An aspartate on a helix of the target, a PIN domain-containing protein, sits at the heart of this site, beside a patch of hydrophobic side chains. The binder is an antibody Fv. All structures and binding effects described here are predicted by computation rather than measured in a laboratory.

Target: MFLADTNIFLEILLKQDKGEDCKKFLNDNIGNIRITDFSLHSIGVILFKHDKQDIFQKFVEDAMPNTKFLSLPVDLYREVVNARKSLNLDFDDAYQYSIAKHYSLKVVTMDRDFEGIKDVDILFL

Starting Fv: VH: EVQLVESGGGLVQPGGSLRLSCAASGFTFDDYVMHWVRQAPGKGLEWVASIIPYLGTTSYADSVKGRFTISADTSKNTAYLQMNSLRAEDTAVYYCARGGRDPDSLLFVFRTNLEYWGQGTLVTVSS VL: DIQMTQSPSSLSASVGDRVTITCRASQSISKYLAWYQQKPGKAPKLLIYSASKLQSGVPSRFSGSRSGTDFTLTISSLQPEDFATYYCQQYLSKLLTFGQGTKVEIK

Binder residues are marked HC (heavy chain) or LC (light chain), and unmarked residues are the target's. Numbering is sequential along each chain. Each variant is built on and compared with the template, the best design so far.

Initially that aspartate, Asp62, forms a salt bridge with HC Arg111 and hydrogen-bonds to the CDR-H3 backbone, which also bonds to Asn27.

We begin with HC p.Tyr54Asp + LC p.Lys94Arg. HC Tyr54, in CDR-H2, grazes Glu20 and Lys23, while LC Lys94, in CDR-L3, hydrogen-bonds to the Asp28 backbone. By the model's reckoning, this variant is a weaker binder than the template. LC Arg94 rests against Ile30, HC Asp54 finds no lasting partner, and HC Leu55 loses its backbone bond to Lys24. The lost hydrogen bonds may explain the decline.

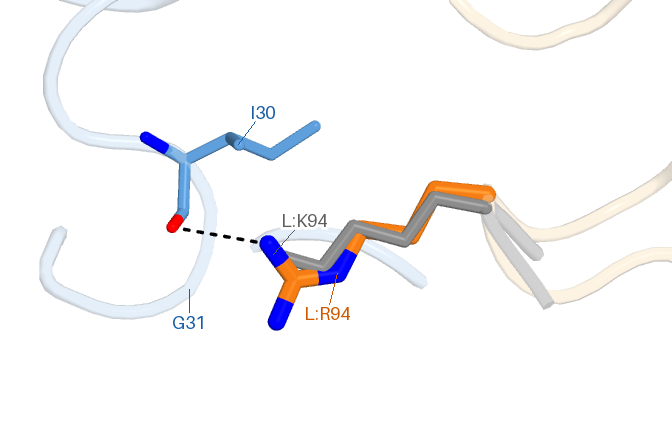
LC p.Lys94Arg near Ile30 and Gly31, with the old binder overlaid on the new pose (old side chain gray, new orange, target blue). Each close-up shows one of several predicted models, with close polar atoms joined by dashes; the discussion ignores those that don't recur across predictions.

Next comes HC p.Ser105Ile + LC p.Ser30Tyr. These serines, in CDR-H3 and CDR-L1, brush Asp62 and Pro65 respectively. This pair is predicted to bind the target more tightly, and it becomes the template. HC Ile105 remains peripheral, but LC Tyr30 lies against Pro65, and HC Leu107 and HC Phe108 reach Ala63. Aromatic rings pack well on proline, a plausible benefit, though either substitution could contribute.

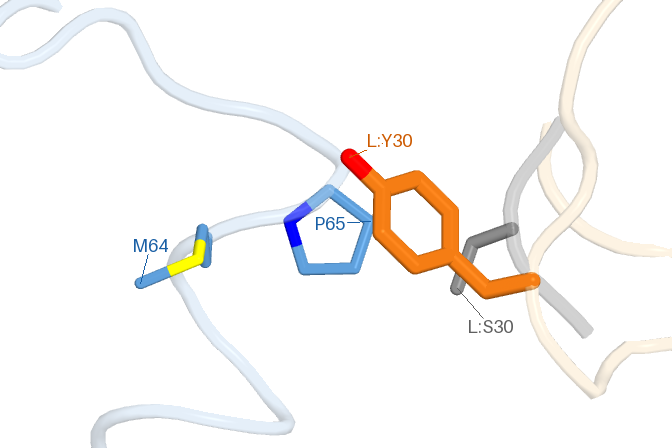
LC p.Ser30Tyr beside Met64 and Pro65.

Consider HC p.Ile52Gln + LC p.Lys94Thr. HC Ile52, in CDR-H2, touches Asn27, while LC Lys94 now bonds to the Asn27 backbone and meets Ile30. If these substitutions are introduced, binding is expected to weaken. HC Gln52 has no stable contact, and LC Thr94 keeps only Ile30. A looser hold on Asn27 is a likely cause.

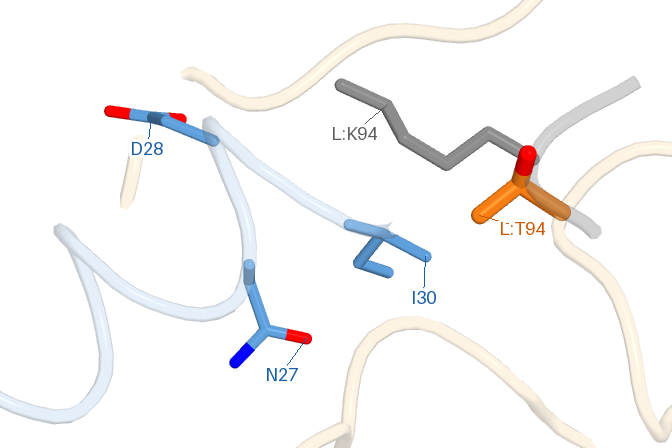
LC p.Lys94Thr with Asn27, Asp28 and Ile30.

HC p.Phe108Arg + LC p.Tyr30Met replaces two rings. HC Phe108 nestles among Leu26, Ile30, Ala63, Asn66 and Thr67, and LC Tyr30 covers Pro65. The computed verdict is strongly detrimental. No reliable complex emerges, so new contacts cannot be read. Burying a charge among largely nonpolar neighbors is probably costly, although the LC change may add to the loss.

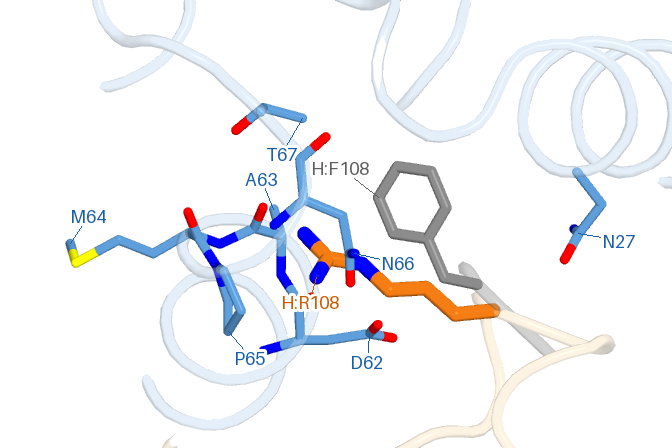
HC p.Phe108Arg overlaid on the earlier design's pose, near Asn27, Asp62, Ala63, Asn66 and Thr67.

In HC p.Pro103Asp + LC p.Lys94Ser, the CDR-H3 proline has no lasting target contact, and the lysine engages Asn27 and Ile30. When the pair is applied, modelled binding strengthens, so both substitutions join the template. HC Asp103 only skims Lys58, as LC Ser94 does Ile30. Charge attraction to Lys58 may help, but such faint contacts do not explain the gain.

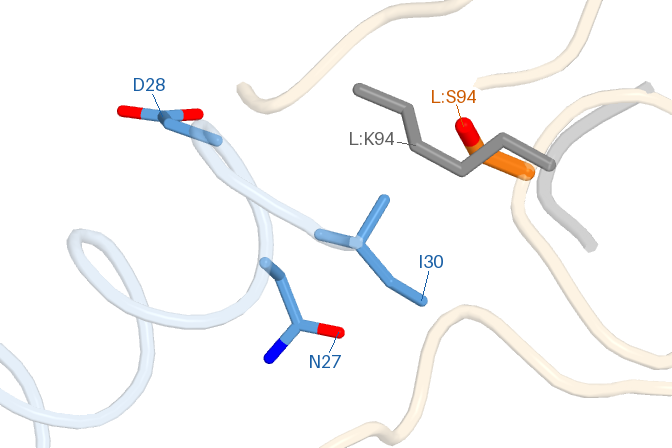
LC p.Lys94Ser with Asn27, Asp28 and Ile30.

Now take HC p.Tyr54Arg + HC p.Leu107Trp. The tyrosine lies at the rim by Glu20 and Lys23, whereas the leucine fits among Phe9, Ile12, Leu26, Phe59 and Ala63. The model rates this variant a far weaker binder and cannot place it with confidence. Tryptophan may be too bulky for that hydrophobic pocket, though the arginine's share is unknown.

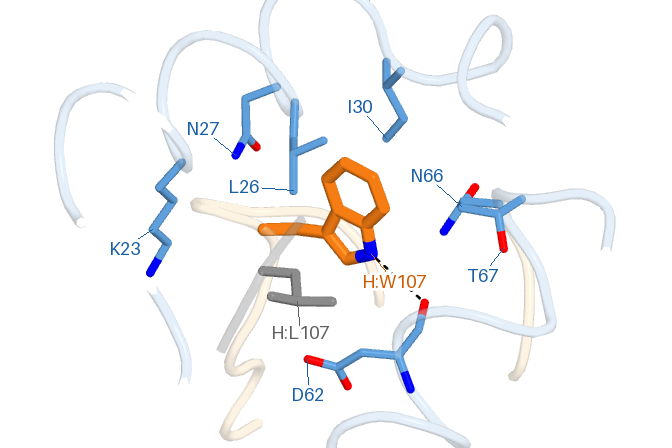
HC p.Leu107Trp with Lys23, Leu26, Asn27, Ile30 and Asp62.

HC p.Leu106Ile + LC p.Tyr30Phe alters a CDR-H3 leucine lying against Leu13 and Lys58, and a tyrosine now spanning Met64 and Pro65. This variant is predicted to bind about as well as the template, which is retained. HC Ile106 preserves the leucine's contacts, including a backbone bond to Asp62, and LC Phe30 keeps Pro65. Similar shapes seem to serve here, and the tyrosine hydroxyl looks dispensable.

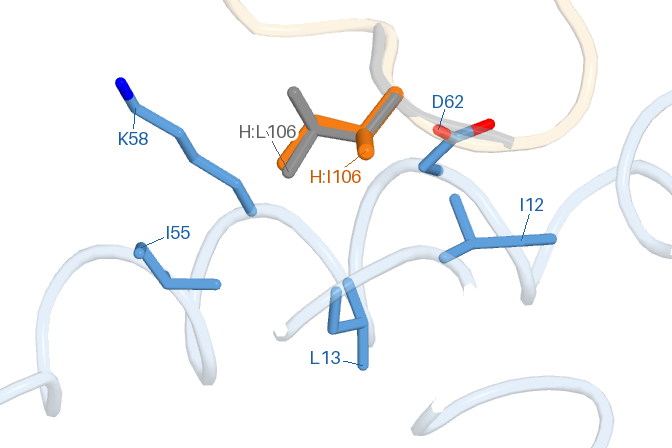
HC p.Leu106Ile among Ile12, Leu13, Ile55, Lys58 and Asp62.

HC p.Thr57Asp + HC p.Leu106Ser changes the same leucine along with a CDR-H2 threonine that touches Asn27 and hydrogen-bonds to Asp28. If both are introduced, binding is expected to weaken sharply. The model finds no dependable arrangement. The new aspartate may repel Asp28, and serine offers little nonpolar surface to Leu13.

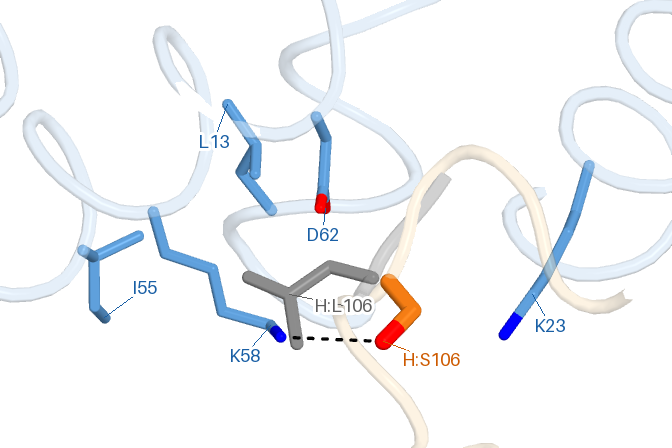
HC p.Leu106Ser with Leu13, Lys23, Ile55, Lys58 and Asp62.

Turn to HC p.Asp104Gln + LC p.Leu92Ser. HC Asp104, in CDR-H3, forms a salt bridge with Lys58. LC Leu92, in CDR-L3, leans on Pro65 and makes a backbone bond to Asn66. The predicted effect is severely detrimental, and the binding geometry becomes uncertain. Losing the charge pair, the hydrophobic cover on Pro65, or both could be responsible.

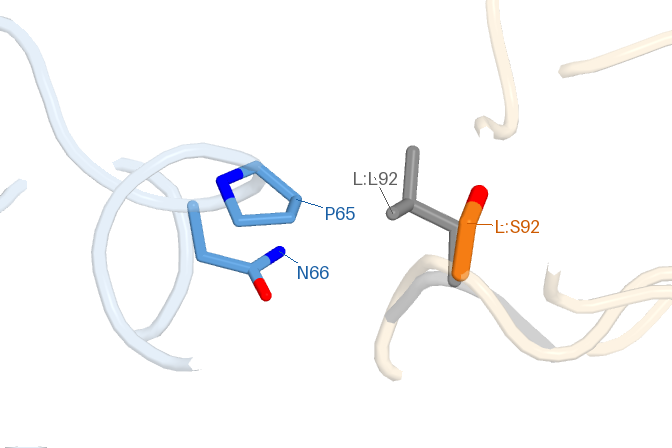
LC p.Leu92Ser overlaid on the earlier design's pose, beside Pro65 and Asn66.

HC p.Leu106Ile + LC p.Ser94Val revisits the leucine on Leu13 and Lys58 and the serine grazing Ile30. When it is applied, modelled binding weakens greatly. HC Ile106 keeps its partners and adds Ile55, and LC Val94 still only grazes Ile30, yet CDR-H2 loses contacts with Lys23, Lys24 and Asn27. Because the isoleucine is tolerated alongside LC Phe30, suspicion falls on the valine, although its own contacts offer no explanation.

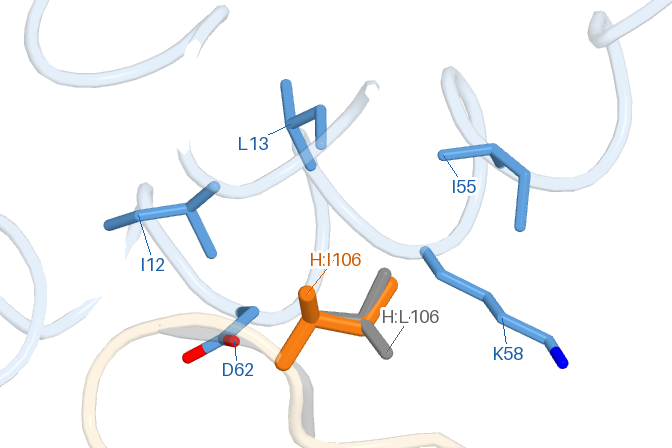
HC p.Leu106Ile with Ile12, Leu13, Ile55, Lys58 and Asp62.

HC p.Leu106Ile + HC p.Phe108Gly pairs that leucine substitution with one at the phenylalanine, whose neighbors now include Ile33 as well as Leu26 and Ile30. By the model's reckoning, this is a much weaker binder, with no trustworthy placement. Glycine is the likelier cause, since it removes the whole ring and makes the loop more flexible.

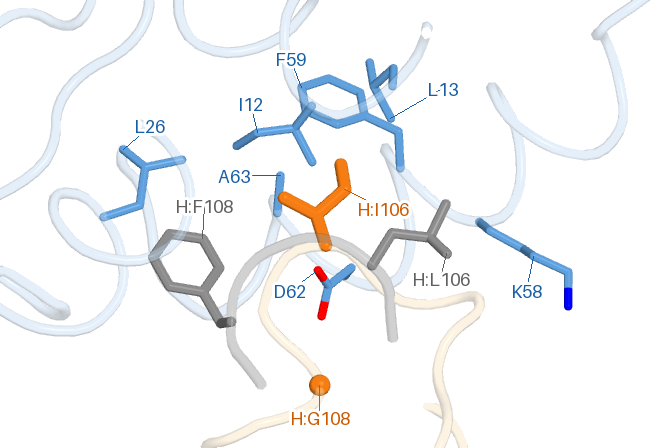
HC p.Leu106Ile + HC p.Phe108Gly with Leu13, Leu26, Lys58, Phe59, Asp62 and Ala63.

HC p.Phe108Trp + LC p.Ser93Met changes the same ring and a CDR-L3 serine that lightly touches Ile30 and Asn66. The variant is predicted to bind more loosely. LC Met93 meets Ile30, and HC Trp108 retains most of the packing but loses Ala63 and the backbone bond to Asp62. The larger ring may fit only by shifting the loop.

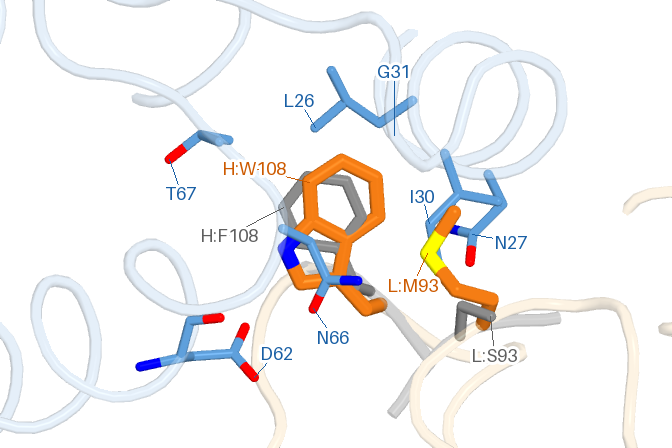
HC p.Phe108Trp + LC p.Ser93Met with Leu26, Asn27, Ile30, Asp62 and Asn66.

In HC p.Leu55Ile + LC p.Tyr32Trp, the CDR-H2 leucine lies along Lys23 and Lys24, with a backbone bond to the latter, and the CDR-L1 tyrosine skims Glu61 and Pro65. With these introduced, predicted binding falls steeply. LC Trp32 bonds to the Glu61 backbone, and LC Lys31 gains a salt bridge to Glu61. However, HC Ile55 trades Lys23 for Asp28 and loses its backbone bond, while HC Thr57 loses packing. The new rim contacts apparently cannot offset a disturbed CDR-H2.

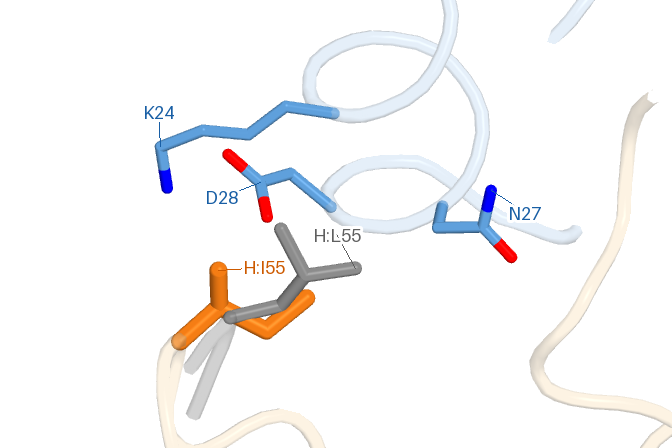
HC p.Leu55Ile near Lys24, Asn27 and Asp28, with the old binder overlaid on the new pose.

HC p.Asp104Pro + LC p.Tyr30Phe replaces the aspartate paired with Lys58 and the tyrosine on Met64 and Pro65. The computed verdict is highly detrimental. HC Pro104 lies loosely near Ile12, Lys15 and Lys23, and LC Phe30 keeps only Met64. HC Asp103 takes over the salt bridge, but HC Leu106 loses Leu13 and its bond to Asp62. Since LC Phe30 is tolerated in another pairing, the proline is probably distorting CDR-H3.

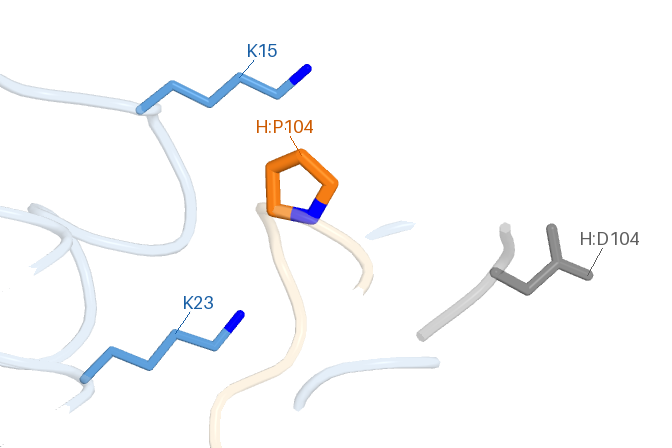
HC p.Asp104Pro near Lys15 and Lys23, with the old binder overlaid on the new pose.

HC p.Leu106Phe + LC p.Ser94Thr changes the leucine against Leu13 and Lys58 and the serine near Ile30. When it is applied, binding is expected to weaken markedly. LC Thr94 contacts Ile30, but HC Phe106 merely brushes Ile12, Lys23 and Asp62, and HC Arg111 loses its bond to the Asp62 backbone. The ring may not fit the leucine's niche, although the threonine could also contribute.

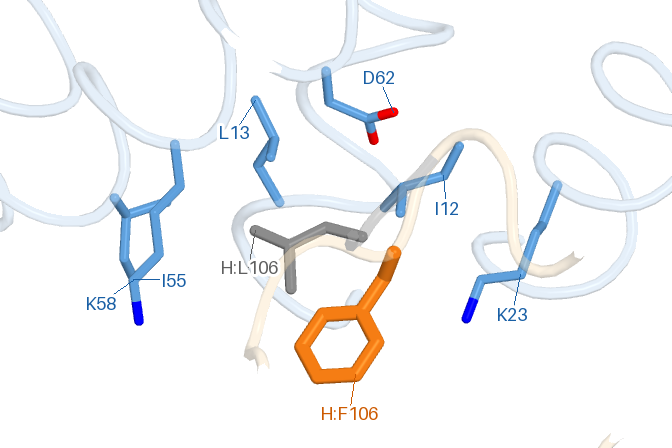
HC p.Leu106Phe with Ile12, Leu13, Lys23, Ile55, Lys58 and Asp62.

The best design carries HC p.Pro103Asp + HC p.Ser105Ile + LC p.Ser30Tyr + LC p.Lys94Ser. It is predicted to bind far better than the starting Fv, with a confidently modelled interface.

Final Fv: VH: EVQLVESGGGLVQPGGSLRLSCAASGFTFDDYVMHWVRQAPGKGLEWVASIIPYLGTTSYADSVKGRFTISADTSKNTAYLQMNSLRAEDTAVYYCARGGRDDDILLFVFRTNLEYWGQGTLVTVSS VL: DIQMTQSPSSLSASVGDRVTITCRASQSIYKYLAWYQQKPGKAPKLLIYSASKLQSGVPSRFSGSRSGTDFTLTISSLQPEDFATYYCQQYLSSLLTFGQGTKVEIK

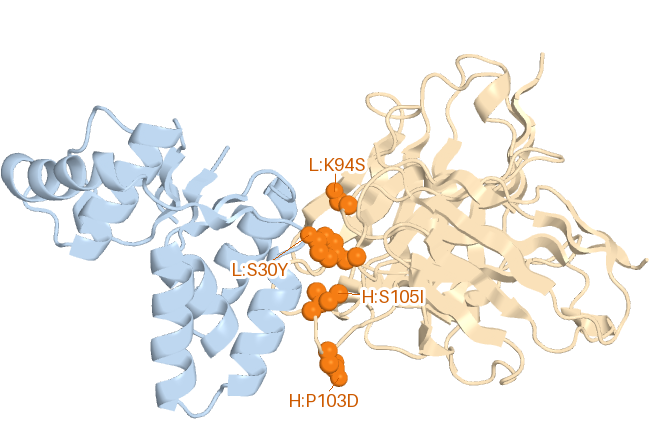
The final complex, with the target pale blue, the binder pale orange and the side chains that differ from the start as orange spheres.

Against this target, the predictions favor a hydrophobic CDR-H3 tip whose backbone bonds to Asp62 and Asn27. That means leucine or possibly isoleucine at HC 106, leucine at HC 107 and phenylalanine at HC 108, flanked by salt bridges from HC Asp104 to Lys58 and from HC Arg111 to Asp62. In support, they favor HC Ile52, HC Leu55 and HC Thr57 along the helix from Lys23 to Asp28, with LC Leu92 and an aromatic ring at LC 30 over Pro65. Serine is the best-supported choice at LC 94.

The predictions disfavor enlarging, stripping or charging the tip, placing proline at HC 104 or an acid opposite Asp28, and putting a beta-branched residue at LC 94. Because every substitution comes paired with another, these preferences for single positions remain inferences.